# Fitting a minibinder to the helical surface of an LprI-like domain

A surface that mixes nonpolar patches with charged groups poses a chemical problem: a binder must displace water from the patches without leaving the polar groups stranded. Such a site lies on the lysozyme inhibitor LprI-like N-terminal domain-containing protein of *Croceicoccus marinus*.

Target sequence: MATQAGPCADAVTQTDLNLCSMKEYEAADAELNAAWRDLRDVAKQRGMSDSLLKAQRAWIAFRDAHCETVAARYAGGSIVPLIANRCMTELTEARSAQLRELAHTN

Starting binder: QHFLYMHLYPFLSAESRPEVREILERAGPDSPLYQRVRAAVQRGRFSEARRLLGEEMEDPETRERFLNRLQ

Backbone model:
């Protein structure tokens, strides 16, 4: 469970886990936005803006649908925000790494 | 009540989160909007909940930004 090694290490109750995972996702989302802005500028200079935008829109649609599916298994339960935030964080962090890699490729 | 907001949070953009909280607060738990959003959230249909909230945004540009998550 992510609470063992991350910024949520001290969260114990479901309420604390939900709130802490919300903050973890907020940080991941902020990093994604930064990575996106950097890559967007590079793609413009390289004439790749259309394909990059299309890829990012498809990825956002995938992330939202996938994490909705993952969270739906627990629908109605108090754990749902934790499950959804964790799902979103994991996918968002992976995407940020991909965007950073693309920005540094020749 | 924070139930709906906490469940919707992952599926909202950072800039829209305060507005969504205010929409739900103003509507109140007995309103048709609140009940429809709650039903969607309870069934795990978070995209549908977002569309319902977007219908409360009268400005087309604001609604478009809310429904699109890419800035």
């Amino acid at each position: 469970m992510a609470t063992q090694a991350g910024p949520c290490a001290d969260a114990v109750t479901q309420t604390d886990l939900n709130l802490c995972s919300m903050k973890e996702y907020e940080a991941a989302d902020a990093e994604l936005n930064a990575a996106w802005r950097d890559l967007r500028d590079v793609a413009k200079q390289r004439g790749m803006s259309d394909s990059l935008l299309k890829a990012q829109r498809a990825w956002i649609a995938f992330r939202d649908a996938h994490c909705e599916t993952v969270a739906a298994r627990y629908a109605g339960g108090s754990i749902v925000p934790l499950i959804a935030n964790r799902c979103m964080t994991e996918l968002t962090e992976a995407r940020s790494a991909q965007l950073r890699e693309l920005a540094h490729t020749n | 009540q924070h139930f709906l907001y906490m469940h919707l949070y992952p599926f909202l953009s950072a800039e829209s989160r305060p507005e969504v909280r205010e929409i739900l607060e103003r509507a109140g738990p007995d309103s048709p909007l609140y009940q429809r959003v709650r039903a969607a959230v309870q069934r795990g249909r978070f995209s549908e909940a977002r569309r319902l909230l977007g219908e409360e945004m009268e400005d087309p540009e604001t609604r478009e930004r809310f429904l699109n998550r890419l800035q």

All structures and outcomes here are computed from models rather than measured.

Initially, the binder's first helix lies against target Met22, Val80, Pro81 and Ala84. In helix 4, binder Phe46 and Ser47 hydrogen-bond to target Glu68, while near the C terminus binder Arg69 pairs with target Asp64. Each design is built from, and compared with, the best so far, called the incumbent.

## Design 1: p.Arg45Ile

In silico, p.Arg45Ile should lower affinity. Binder Arg45, in a loop, only grazes target Glu68, yet the isoleucine variant cannot be placed reliably on the target. So faint a contact does not explain the result. The starting binder remains the incumbent.

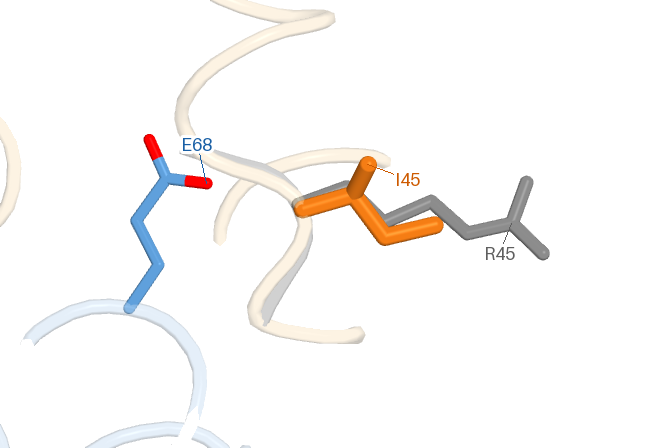
The p.Arg45Ile change beside target Glu68, with the old side chain gray, the new one orange and the target residue blue. In every panel, a dashed line is a polar contact in that particular model; the text goes by what most predictions agree on, which may be fewer bonds.

## Design 2: p.Tyr9Phe

The modelled interface after p.Tyr9Phe is plausibly more stable. In helix 1, binder Tyr9 rests on target Met22. Phenylalanine keeps that contact and adds target Glu26, while binder Pro10 reaches target Asn85. Removing the hydroxyl may let the ring settle closer at less cost in desolvation. The change is carried forward.

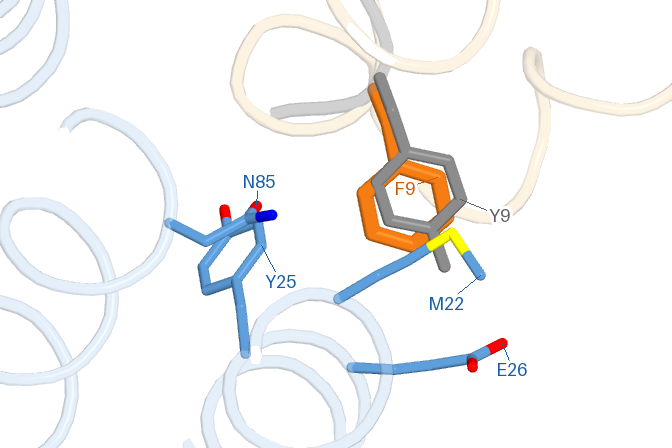
The p.Tyr9Phe change with target Met22, Tyr25, Glu26 and Asn85.

## Design 3: p.Gln1Leu

If p.Gln1Leu is tested, it should come out about level with the incumbent. Neither side chain at the binder's N terminus holds a steady contact with the target. Glutamine stays.

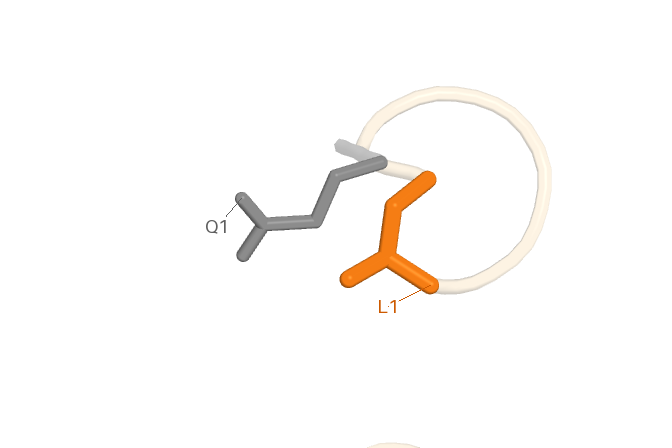
The p.Gln1Leu change, with no target residue close enough to draw.

## Design 4: p.His7Val

Variant p.His7Val shows a predicted gain in affinity. Binder His7, in helix 1, lies against target Val80 and Pro81 and hydrogen-bonds to the backbone of target Gly77. Valine gives up the bond but keeps the packing, suggesting that a compact hydrocarbon suits this nonpolar patch.

Elsewhere, binder Phe3 gains target Ser78 and Pro81, and binder Tyr5 gains target Met22. Binder Met6, Phe11 and Arg69 lose packing against target Asn18, Glu68 and Asp64, respectively. Valine joins the incumbent.

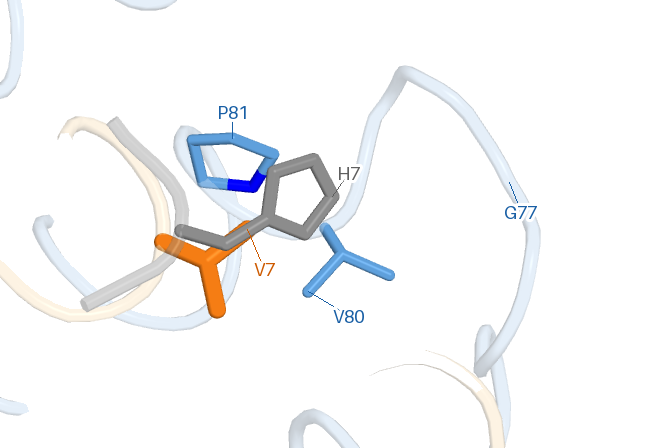
The p.His7Val change with target Gly77, Val80 and Pro81.

## Design 5: p.Gly54Ala

Calculations indicate that p.Gly54Ala favors complex formation. Neither residue steadily touches the target, so contacts offer no explanation. Alanine has a greater helix propensity than glycine and may steady binder helix 4, which also carries Phe46 and Ser47. The change is kept.

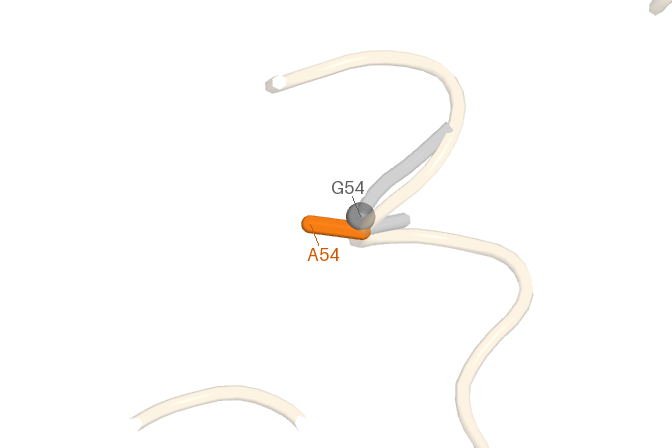
The p.Gly54Ala change, with no target residue within drawing range.

## Design 6: p.Gln1Leu, p.Tyr5Phe and p.Arg45Tyr

For p.Gln1Leu, p.Tyr5Phe and p.Arg45Tyr together, the prediction is reduced binding. Binder Leu1 now reaches target Met22, but Phe5 only brushes that residue, where Tyr5 sits firmly. Binder Tyr45 lacks arginine's faint contact with target Glu68.

Binder Ser47 gains a hydrogen bond to target Glu68. However, the backbone hydrogen bonds from binder Met6 to target Asn85 and binder Pro10 to target Tyr25 disappear, as does the salt bridge between binder Arg17 and target Asp29. No single change can be blamed, and none is kept.

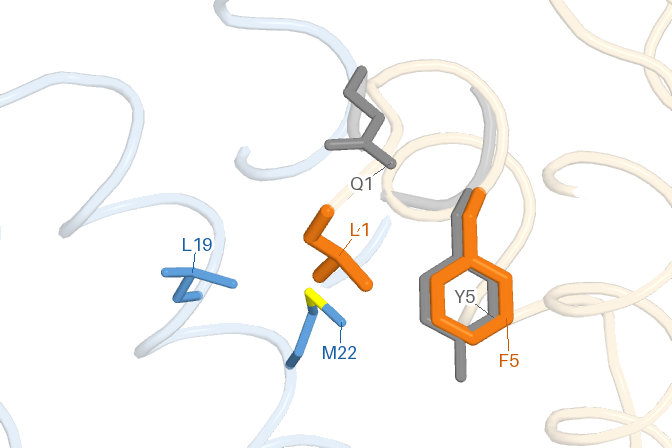
The p.Gln1Leu and p.Tyr5Phe changes near target Leu19 and Met22, with the old binder laid onto the new pose.

## Design 7: p.Met6Gln

In silico, p.Met6Gln should leave affinity about the same. Binder Met6, in helix 1, touches target Asn18, Leu19, Met22 and Pro81 and makes a backbone hydrogen bond to Asn85. Glutamine, similar in length but polar, retains only target Met22 and Pro81, which apparently suffices. The incumbent keeps methionine.

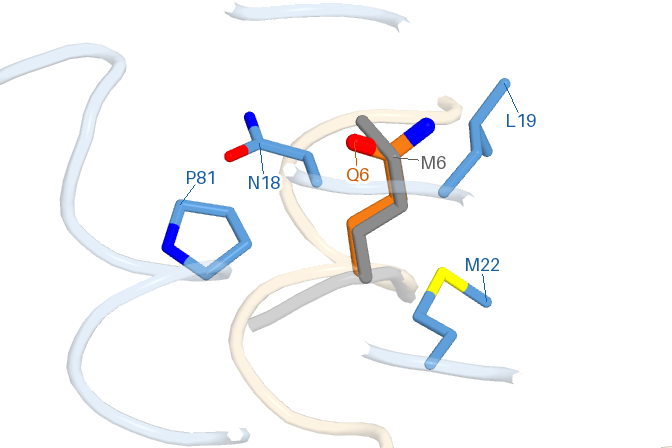
The p.Met6Gln change with target Asn18, Leu19, Met22 and Pro81.

## Design 8: p.Gln1Leu

With binder Val7 and Ala54 now in place, the modelled interface after p.Gln1Leu is plausibly as stable as before. Again, neither terminal residue finds a lasting partner on the target, and the change is set aside.

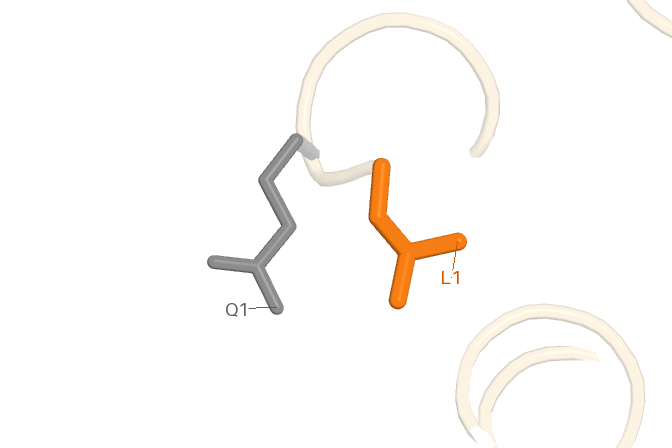
The p.Gln1Leu change, with no target residue near enough to show.

## Design 9: p.Arg17His

If p.Arg17His is tested, it should come out behind the incumbent. Binder Arg17 extends from helix 2 to form a salt bridge with target Asp29, whereas histidine makes no steady contact. Shorter and mostly uncharged at neutral pH, it probably lacks both the reach and the charge required. Arginine stays.

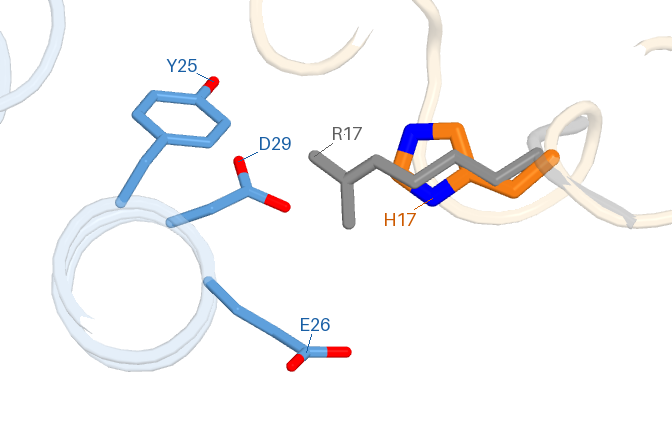
The p.Arg17His change with target Tyr25, Glu26 and Asp29.

## Design 10: p.Phe3Gln

Variant p.Phe3Gln shows a computed loss in affinity. Binder Phe3, early in helix 1, covers target Ser78 and Pro81, and glutamine holds neither. Aromatic rings pair well with proline, which may account for the difference.

Binder Tyr5 also loses target Met22, and binder Met6 its hydrogen bond to target Asn85. New contacts from binder Phe11 and Ser47 to target Glu68, and binder Arg69 to target Asp64, do not appear to compensate. The change is dropped.

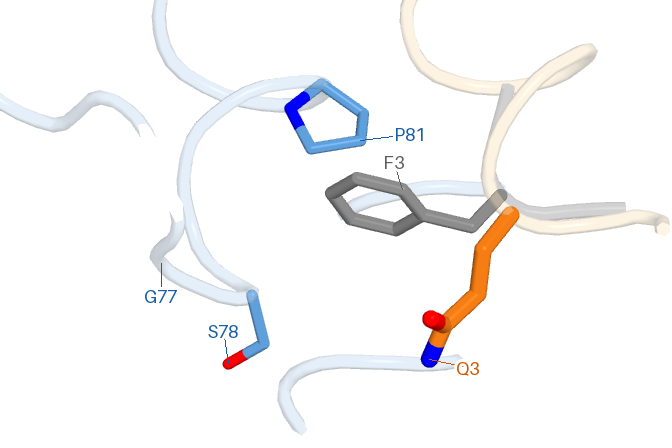
The p.Phe3Gln change with target Gly77, Ser78 and Pro81.

## Design 11: p.Phe46Arg

Calculations indicate that p.Phe46Arg strongly disfavors complex formation. Binder Phe46, in helix 4, nestles against target Glu68 and Ala71, and its backbone hydrogen-bonds to the glutamate. With arginine, no dependable binding arrangement emerges. Despite the nearby negative charge, this spot seems to call for a nonpolar ring. Phenylalanine stays.

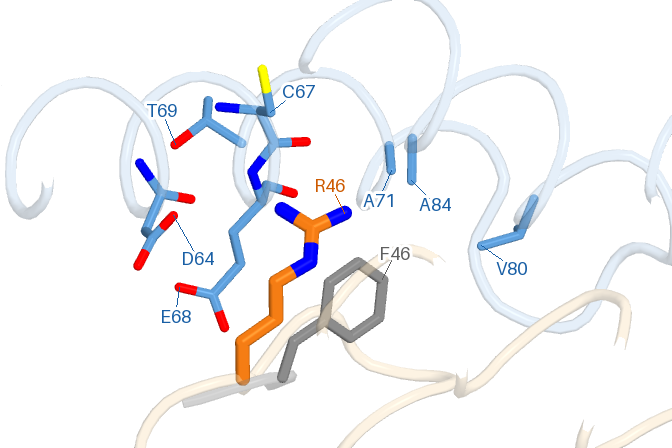
The p.Phe46Arg variant laid onto the earlier pose, among target residues including Glu68, Ala71 and Val80.

## Design 12: p.Phe9Asn

For p.Phe9Asn, the prediction is greatly reduced binding. In the incumbent, binder Phe9 spans target Met22, Tyr25 and Glu26, but asparagine reaches only Met22. A small polar amide probably cannot replace that broad cover, even though binder Gln1 gains target Leu19 and the backbones of binder Gln42 and target Gly76 form a hydrogen bond. The incumbent stands.

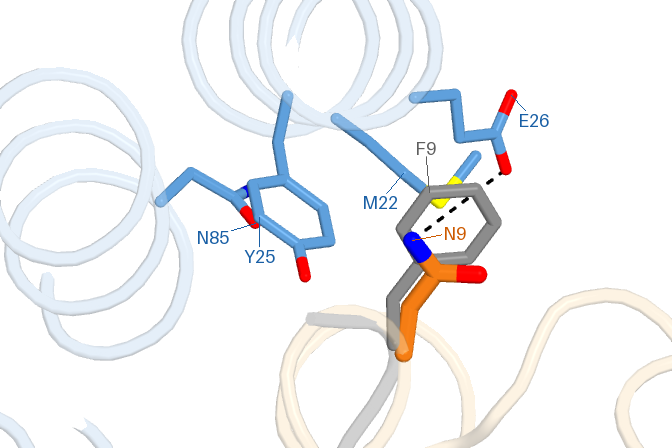
The p.Phe9Asn change with target Met22, Tyr25, Glu26 and Asn85.

## Design 13: p.Val7Tyr, p.Phe9Ile and p.Gln42Asp

In silico, combining p.Val7Tyr, p.Phe9Ile and p.Gln42Asp should lower affinity sharply. Binder Tyr7 keeps target Pro81 but trades Val80 for Asn18. Binder Ile9 loses target Tyr25 and merely skims Met22 and Glu26. In helix 3, binder Asp42 replaces glancing contacts at target Ala75 and Gly76 with a backbone hydrogen bond to Gly76.

Binder Phe3 moves from target Ser78 and Pro81 to Thr15 and Leu19, and binder Tyr5 leaves target Met22, while binder Phe46 gains target Ala84. Helix 1 seems displaced, but the individual effects cannot be separated. All three changes are discarded.

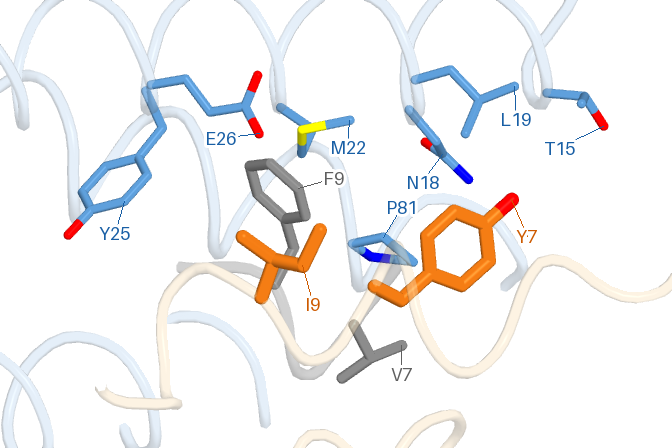
The p.Val7Tyr and p.Phe9Ile changes among target residues including Asn18, Met22, Tyr25, Glu26 and Pro81.

## Design 14: p.Val7Leu

The modelled interface after p.Val7Leu is plausibly far less stable. Like valine, leucine touches target Val80 and Pro81, but the backbone hydrogen bond from binder Met6 to target Asn85 is lost. The longer side chain may prop the helix away from the surface, consistent with valine also outperforming the larger histidine. Valine stays.

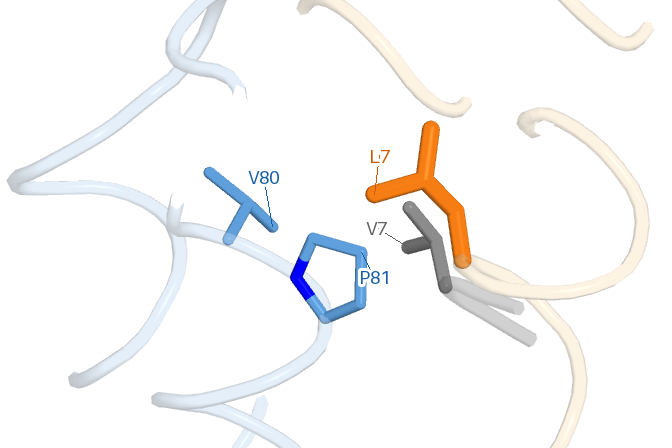
The p.Val7Leu change with target Val80 and Pro81.

## Design 15: p.Tyr5Lys

If p.Tyr5Lys is tested, it should come out far behind the incumbent. Binder Tyr5, in helix 1, leans on target Met22, whereas the lysine variant has no reliable placement. A charged, flexible chain may be a poor neighbor for methionine, though the cause remains uncertain. Tyrosine is retained.

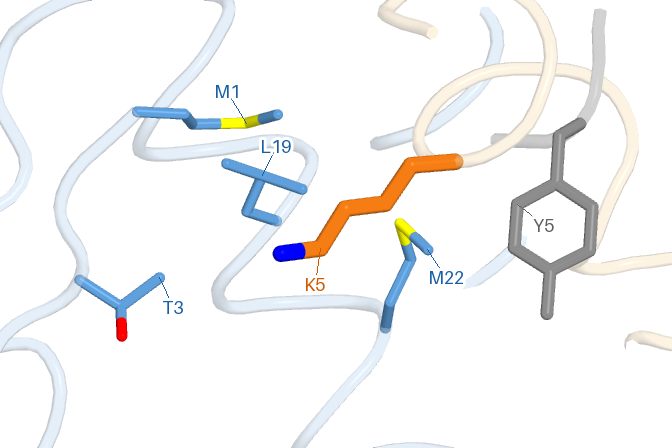
The p.Tyr5Lys variant laid onto the earlier pose, with target Met1, Thr3, Leu19 and Met22.

## Design 16: p.His2Asp, p.Met6Gln and p.Glu58Lys

The variant carrying p.His2Asp, p.Met6Gln and p.Glu58Lys shows a predicted gain in affinity. Binder loop positions 2 and 58 have no steady target contact before or after, and Gln6 again keeps only target Met22 and Pro81. These contacts do not explain the gain. Since p.Met6Gln alone is about neutral, the loop changes probably contribute, perhaps through charge or helix stability, but neither is isolated. All three are carried forward.

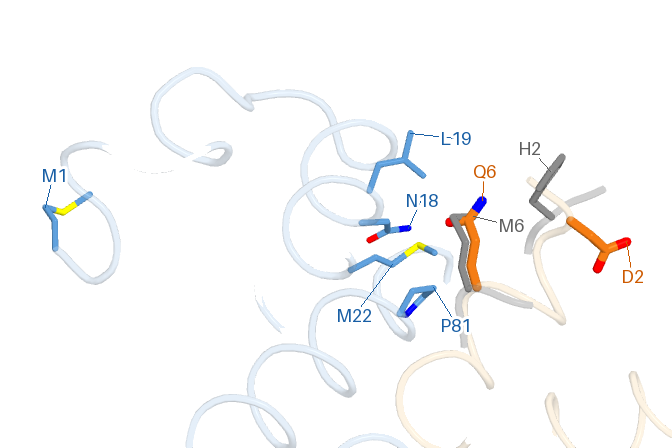
The p.Met6Gln and p.His2Asp changes with target Met1, Asn18, Leu19, Met22 and Pro81.

## Design 17: p.Tyr5Phe, p.Pro10Trp and p.Arg17Ile

Calculations indicate that p.Tyr5Phe, p.Pro10Trp and p.Arg17Ile together strongly disfavor complex formation. In the incumbent, binder Pro10 in helix 1 fits among target Tyr25, Ala84, Asn85 and Met88, with a backbone hydrogen bond to Tyr25. Binder Arg17 pairs with target Asp29, and binder Tyr5 now only grazes target Met22.

The variant cannot be positioned with confidence. Tryptophan may overfill proline's niche, and isoleucine cannot form a salt bridge, but the blame cannot be apportioned. None of these changes is kept.

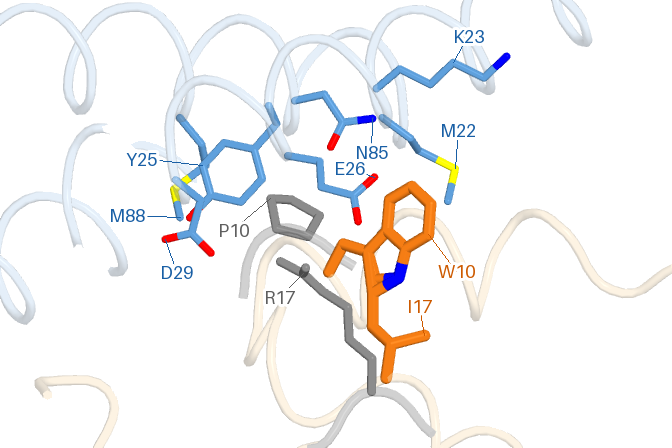
The p.Pro10Trp and p.Arg17Ile changes laid onto the earlier pose, near target residues including Tyr25, Asp29, Asn85 and Met88.

## The resulting binder

Design 16 is the best overall, carrying p.His2Asp, p.Met6Gln, p.His7Val, p.Tyr9Phe, p.Gly54Ala and p.Glu58Lys. It is predicted to bind far better than the starting binder, and its interface is modelled with confidence.

Final binder: QDFLYQVLFPFLSAESRPEVREILERAGPDSPLYQRVRAAVQRGRFSEARRLLAEEMKDPETRERFLNRLQ

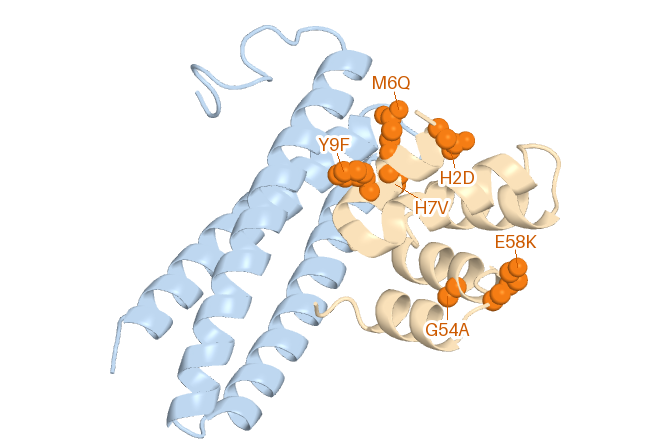
The whole final complex, with the target pale blue, the binder pale orange and side chains that differ from the start as orange spheres.

## What this target wants from a binder

The predictions favor a closely fitted first helix. Binder Phe3 covers target Ser78 and Pro81, compact binder Val7 meets target Val80 and Pro81, and binder Phe9 spans target Met22, Tyr25 and Glu26. Binder position 5 does much better with tyrosine than lysine, while position 6 accepts methionine or glutamine. Beyond this helix, the models favor a long cation, binder Arg17, opposite target Asp29, and an aromatic ring, binder Phe46, against target Glu68, Ala71 and Val80. Binder Ala54 appears to help indirectly.

Binder Pro10, Phe11, Ser47, Arg69 and Leu70 also carry the interface, although none is varied alone. Among them, Phe11 lies across target Cys67, Ala84 and Met88, and Leu70 meets target Trp36, Leu53, Arg57 and Ile60.

On the binder, the predictions argue against polar amides at positions 3 and 9, side chains larger than valine at 7, positive charges in place of the rings at 5 and 46, and the replacements tried for Arg17 and Arg45.